Biochemist: The target is cytidine deaminase from Natronolimnobius: MARSDADLIEAARDIQTQAHVPYSEYRVGAALETADGEVFVGCNLENANYSNSLHAEEVAIAEAVKTGHRDFARLAVSSGRRDGVTPCGMCRQTLAEFCDDNLRVLCDEGEDAEPTEYTLSELLPNTISQETLE

The starting minibinder is: GDFEEARDEAEEYLDELSYEVAFELLLAAEDALYNGDYEDFRERAIDILEDNADDLKDILLETIEDNPEDGFRLAMFIYMYVSYR

The two are predicted to dock like this:
Amino acid sequence: MARSDADLIEAARDIQTQAHVPYSEYRVGAALETADGEVFVGCNLENANYSNSLHAEEVAIAEAVKTGHRDFARLAVSSGRRDGVTPCGMCRQTLAEFCDDNLRVLCDEGEDAEPTEYTLSELLPNTISQETLE
Amino acid sequence: GDFEEARDEAEEYLDELSYEVAFELLLAAEDALYNGDYEDFRERAIDILEDNADDLKDILLETIEDNPEDGFRLAMFIYMYVSYR
């Protein structure tokens, strides 16, 4: 079933309510859509060894890949703490491992604004361009 | 509470903060929390923020002095903010 960009953003908004963020209180939600139109969601899960915390995008990717999906069309990212969040740099690299450069990344600007859209290539600077050779 | 107030005050200074500084603050907080060493965190935060806006440094140091747990949480919030900027 095809989802609008707004529906995908809403999925990211909804899942962040399940985030485990006792340290930062910075909730993030992600909704990853496969090429087939299935949606996998994730939210951040903090722990006291904070650098090992799981980011929302990682949780979504892990579930999708574990379930057998390898082709992705869109990613939505949302935080109730701040409008206009983009995927963190670590997650951009993880996305690049599994997703094409033309992955559409929708960044939630809040209830009264259209999301800002990037391609994955726009978010991942050319610091490793030779690593992404065809 | 004190964390929420410090968080809201600090936020206006975070758009210019480098990822590397935010990450160093996170590591300092993490080490201090693991070791239970509030003074180590405070001392490292002073060094890490030496070249940054005085207001952000003041907010963090006051938060650490008021309640070390809130100081650790503030460093973690700073890292999340900068990471998702």

How does it sit?

Structural biologist: Its fifth helix lies along target Tyr23, Tyr26 and Tyr50, ending near Glu57 and Thr86. Its first helix meets target Glu25 and Arg81, and its second meets Tyr50 and Ser51. All structures and binding outcomes here are predictions, with no measured affinities behind them.

Biochemist: Binder Phe77 rests against target Ser24, Tyr26 and Arg81. Is the F77E candidate predicted to bind more firmly than the start?

Structural biologist: No, far less firmly, and it has no reliable pose. Glutamate probably cannot replace the ring's broad nonpolar surface, even with an arginine nearby.

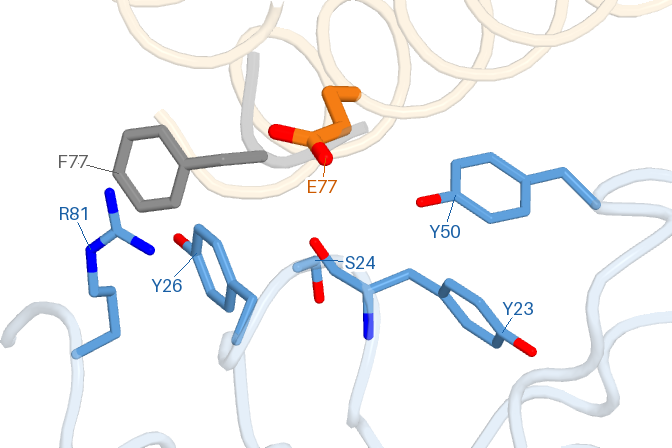
F77E near target Tyr23, Ser24, Tyr26, Tyr50 and Arg81, with the old side chain gray, the new one orange and target residues blue. Throughout, dashed lines are the polar contacts of just the one model drawn; some don't hold up in repeat predictions, and the text doesn't count them.

Biochemist: Does F77N, replacing the same ring, favour or disfavour predicted binding?

Structural biologist: It strongly disfavours it, and the pose is again uncertain. Asparagine is neutral, so lost packing seems a better explanation than charge alone.

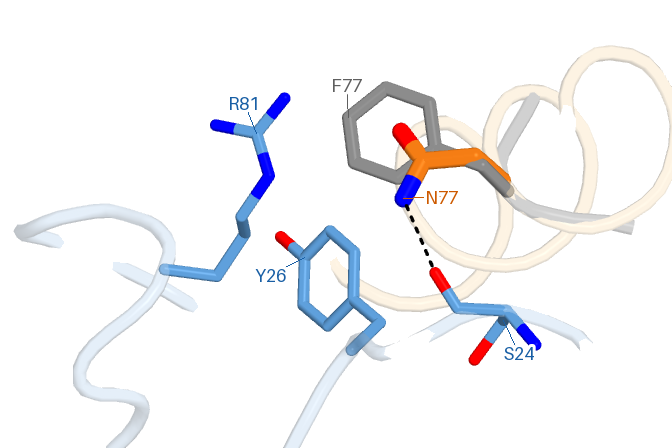
F77N beside target Ser24, Tyr26 and Arg81.

Biochemist: Binder Glu30 hydrogen-bonds to target Ser51 and the Tyr50 backbone. Does E30L affect binding?

Structural biologist: It seems to: predicted binding weakens, with no dependable pose. Leucine cannot make those bonds and perhaps offers nothing in return.

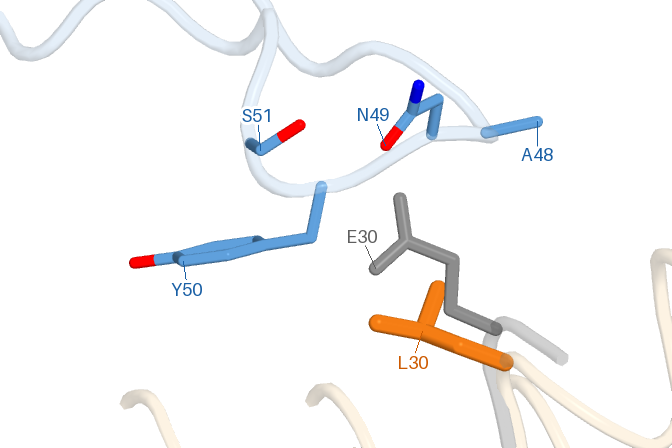
E30L beside target Ala48, Asn49, Tyr50 and Ser51.

Biochemist: Binder Met80 lies against target Tyr26 and Tyr50, while Ser83 grazes the target's Thr86 to Gly89. Do M80Y and S83I together give a firmer modelled hold?

Structural biologist: No, a looser one, without a settled pose. The larger side chains may crowd the interface, but I cannot separate their effects.

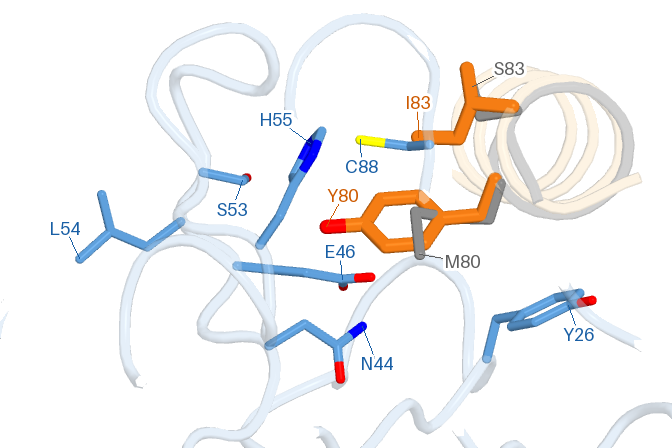
M80Y and S83I near target Tyr26, Asn44, Glu46, His55 and Cys88.

Biochemist: Next, M76F comes with F77R. Binder Met76 touches target Tyr23 and Tyr50, and Phe77 is the ring against Tyr26. Is the pair favourable?

Structural biologist: It is predicted to disfavour binding, and the placement is unclear. Losing Phe77 is a plausible cause, though M76F's contribution is unknown.

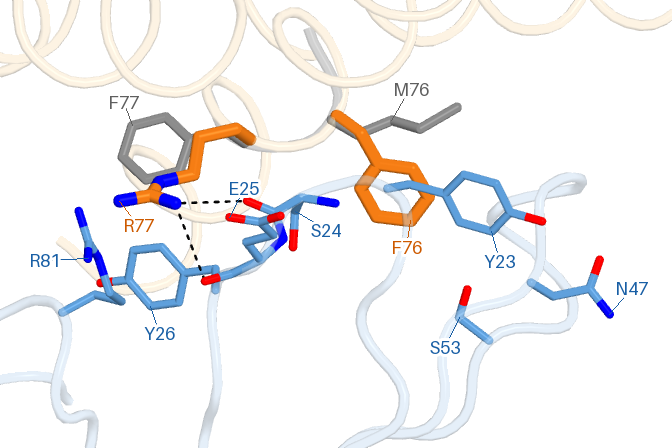
M76F and F77R near target Tyr23, Ser24, Tyr26 and Arg81.

Biochemist: Binder Tyr84 nestles among target Val28, Val85, Pro87 and Cys88, hydrogen-bonding to Glu57 and, backbone to backbone, Thr86. Does Y84W affect binding?

Structural biologist: It doesn't appear to in the predictions. Tryptophan keeps those contacts and adds target His55, so it seems an adequate substitute here. Tyrosine stays.

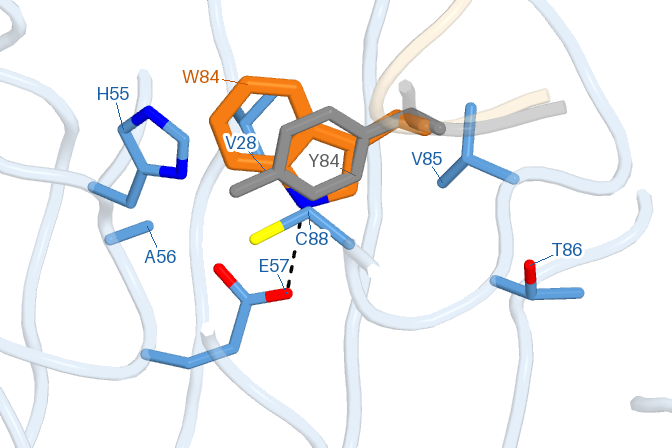
Y84W among target Val28, His55, Glu57, Val85, Thr86 and Cys88.

Biochemist: E30W replaces the binder glutamate bonded to target Tyr50 and Ser51. Is the target expected to be held more firmly?

Structural biologist: No, about as firmly, so glutamate stays. Tryptophan leans on target Asn49. Binder Phe3, Phe23 and Phe72 gain contacts, while Met76 leaves target Tyr50. That repacking may offset the lost hydrogen bonds in a way leucine does not.

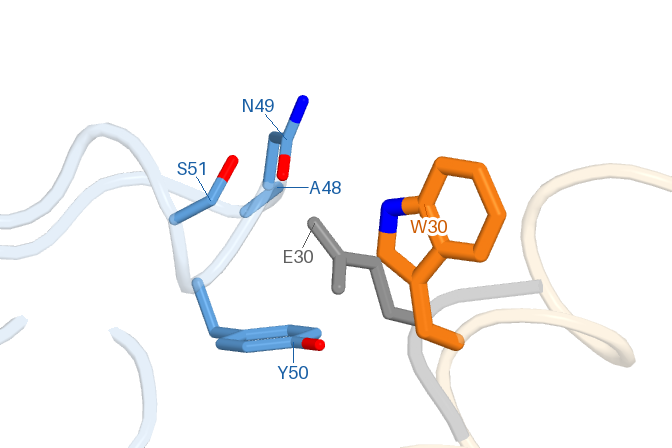
E30W beside target Ala48, Asn49, Tyr50 and Ser51.

Biochemist: Binder Glu11 forms a salt bridge with target Arg81. Does E11H favour binding?

Structural biologist: It disfavours predicted binding, leaving the pose in doubt. Histidine lacks the negative charge that presumably holds that arginine.

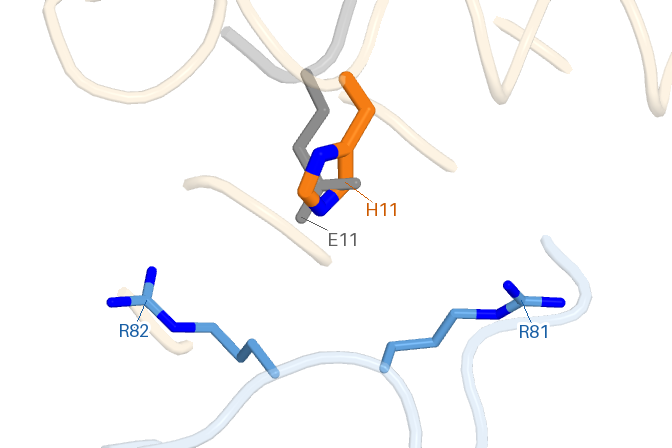
E11H beside target Arg81 and Arg82.

Biochemist: Binder Tyr81 presses against target Tyr26 and Arg82. Does Y81I make a difference?

Structural biologist: It seems to: computed binding weakens, and no clear pose emerges. Short, branched isoleucine probably cannot span both neighbours as a flat ring does.

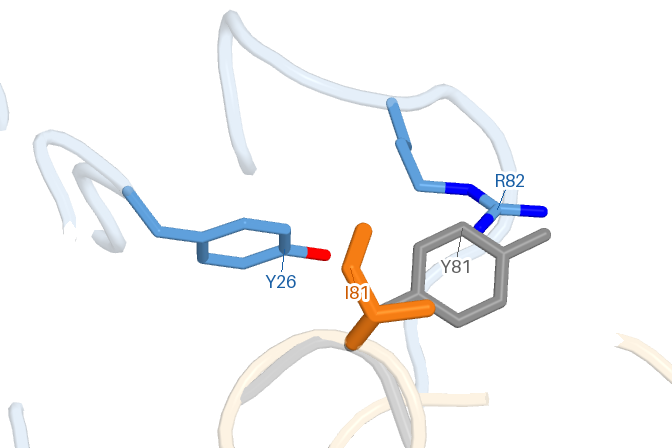
Y81I beside target Tyr26 and Arg82.

Biochemist: Binder Arg73 pairs with target Glu25, lies on Tyr23 and hydrogen-bonds to the Pro22 and Tyr23 backbone. Does R73T bind more firmly in the model?

Structural biologist: No, much less firmly, with no trustworthy pose. Threonine is uncharged and likely too short for those contacts.

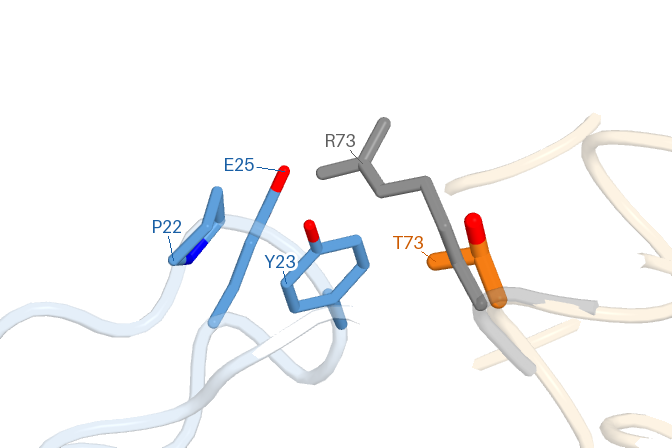
R73T beside target Pro22, Tyr23 and Glu25.

Biochemist: Binder Leu33 only brushes target Ala48. Is L33K favourable or unfavourable?

Structural biologist: It favours predicted binding and becomes the current lead. Lys33 settles against target Tyr50, as do binder Ala29 and Phe72. Binder Met76 gains target Glu46, while Glu30 loses its bond to the Tyr50 backbone. Lysine's longer chain may help enclose that ring while leaving its charge in water.

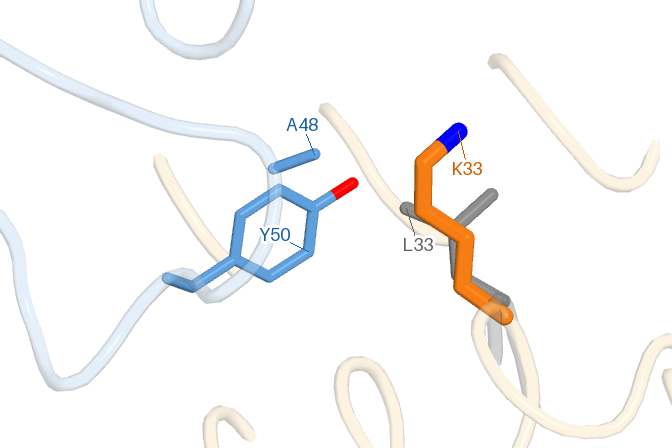
L33K beside target Ala48 and Tyr50.

Biochemist: In the current lead, Asp66 has no lasting target contact and Tyr79 just skims target His55 and Met90. Do D66E and Y79N together affect binding?

Structural biologist: They seem to: predicted binding improves, and both join the current lead. Neither new residue touches the target consistently, so the contacts don't explain the gain, and neither mutation can take sole credit.

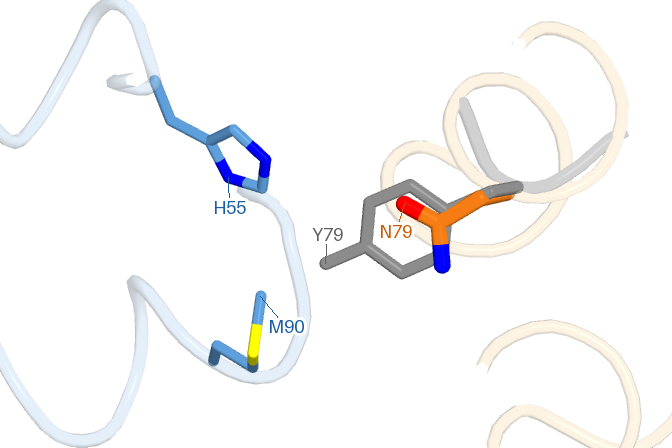
Y79N near target His55 and Met90.

Biochemist: Binder Tyr84 keeps its earlier contacts and now touches target His55 too. Is Y84W expected to bind more firmly than the current lead?

Structural biologist: No, far less firmly, and the pose becomes unreliable. The same mutation is neutral in the starting design. Perhaps the intervening changes leave less room for tryptophan, though the contacts don't establish that.

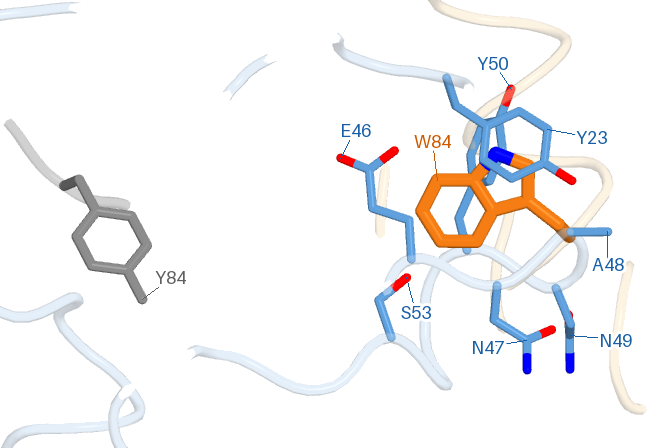
Y84W laid onto the earlier design's pose, with target Tyr23, Glu46, Asn49, Tyr50 and Ser53.

Biochemist: Binder Arg73 still holds target Glu25 and Tyr23, including the latter's backbone. Does R73E favour binding?

Structural biologist: It disfavours it in the model. Glu73 still touches target Tyr23 but loses the salt bridge and hydrogen bond, and its charge may repel Glu25. New contacts from binder Arg7 to target Ser24 and Glu25 apparently don't compensate.

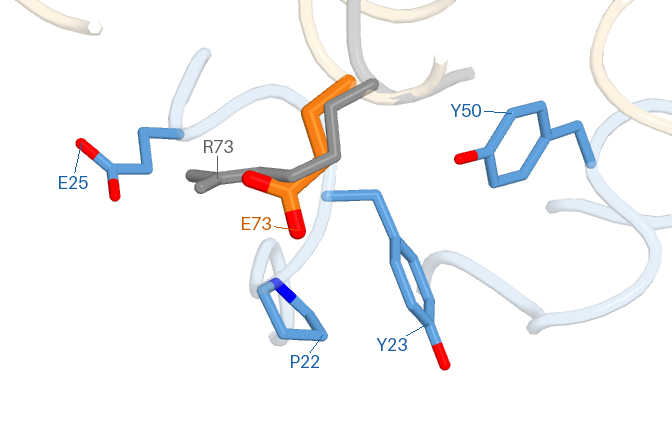
R73E near target Pro22, Tyr23, Glu25 and Tyr50.

Biochemist: Binder Glu4 sits close to target Glu25, both negative. Does E4H affect binding?

Structural biologist: It seems to: predicted binding improves, making this candidate the current lead. His4 rests on target Glu25 and hydrogen-bonds to it, and binder Tyr81 gains a hydrogen bond to target Arg82. Trading repulsion for a polar partner probably helps.

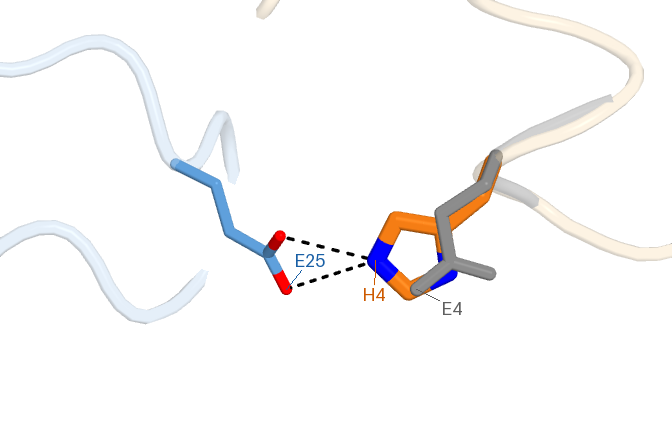
E4H beside target Glu25.

Biochemist: R73K keeps the positive charge of the arginine that grips target Tyr23 and Glu25. Is modelled binding firmer?

Structural biologist: No, less firm. Lys73 touches target Tyr23 but makes neither the salt bridge nor the backbone bond, although binder Met80 gains target Ser24. Considering all three replacements, arginine's reach and forked hydrogen-bonding tip seem to matter beyond its charge.

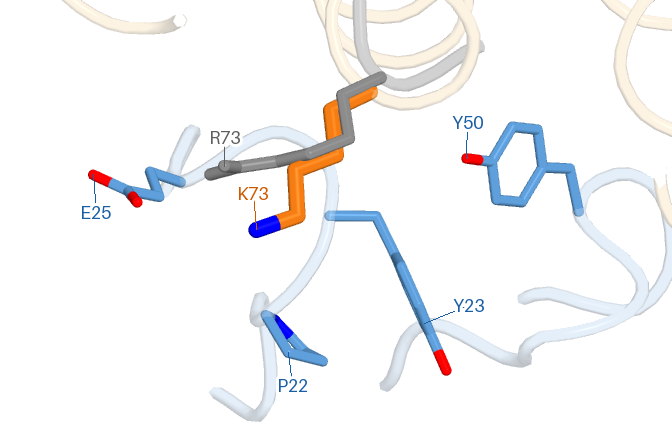
R73K near target Pro22, Tyr23, Glu25 and Tyr50.

Biochemist: Binder Met80 lies against target Tyr26 in the current lead. Does M80W favour or disfavour binding?

Structural biologist: It is predicted to do neither, so methionine stays. Trp80 keeps target Tyr26, adds Asn44, Glu46, Ser53 and His55, and hydrogen-bonds to Glu46. Binder Tyr84 gains a bond to the target's Ala56 backbone but leaves His55, while binder Lys33 loses its packing and Phe72 its backbone bond at target Tyr50. Gains and losses may cancel.

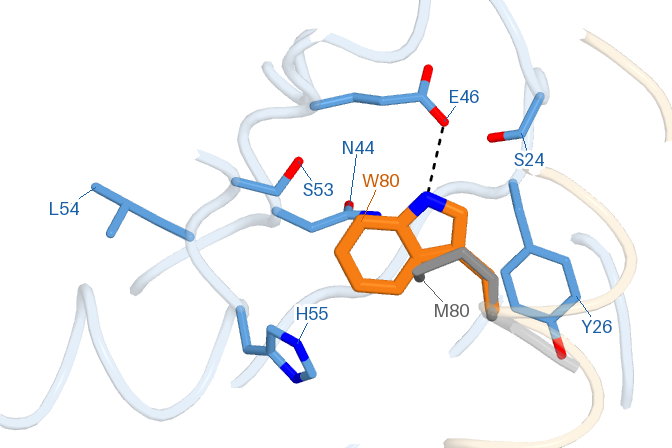
M80W among target Tyr26, Asn44, Glu46, Ser53 and His55.

Biochemist: Which design is best overall?

Structural biologist: The one carrying E4H, L33K, D66E and Y79N, predicted to bind far better than the start, with a confidently modelled interface: GDFHEARDEAEEYLDELSYEVAFELLLAAEDAKYNGDYEDFRERAIDILEDNADDLKDILLETIEENPEDGFRLAMFINMYVSYR

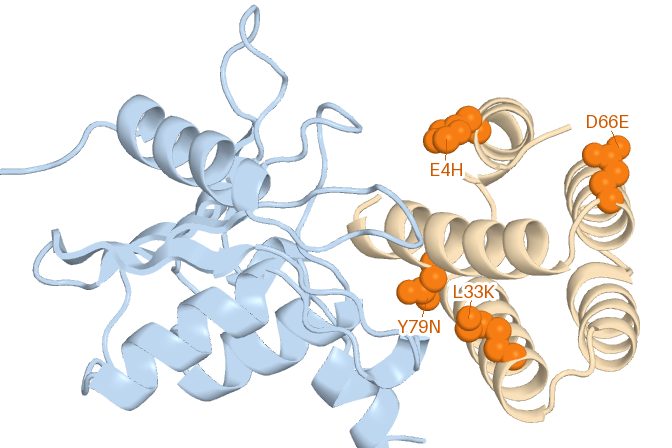
The final complex, target pale blue and binder pale orange, with side chains that differ from the start as orange spheres.

Biochemist: So what does this target want from a binder?

Structural biologist: The predictions favour aromatic rings at binder positions 77 and 81 against target Tyr26, and Tyr84 bonded to target Glu57 and Thr86. Around target Tyr50, they favour packing from binder Leu26, Lys33, Phe72 and Met76, with Glu30 bonding to target Ser51. Target Glu25 suits arginine at binder position 73 and histidine at 4, while target Arg81 suits acidic partners such as binder Glu11.

They argue against polar replacements for Phe77, isoleucine at 81, leucine at 30, shortening Arg73 even to lysine, and acids facing target Glu25. Extra bulk brings no predicted gain at binder positions 30, 80 or 84, and a mutation tolerated in one design can be costly in another.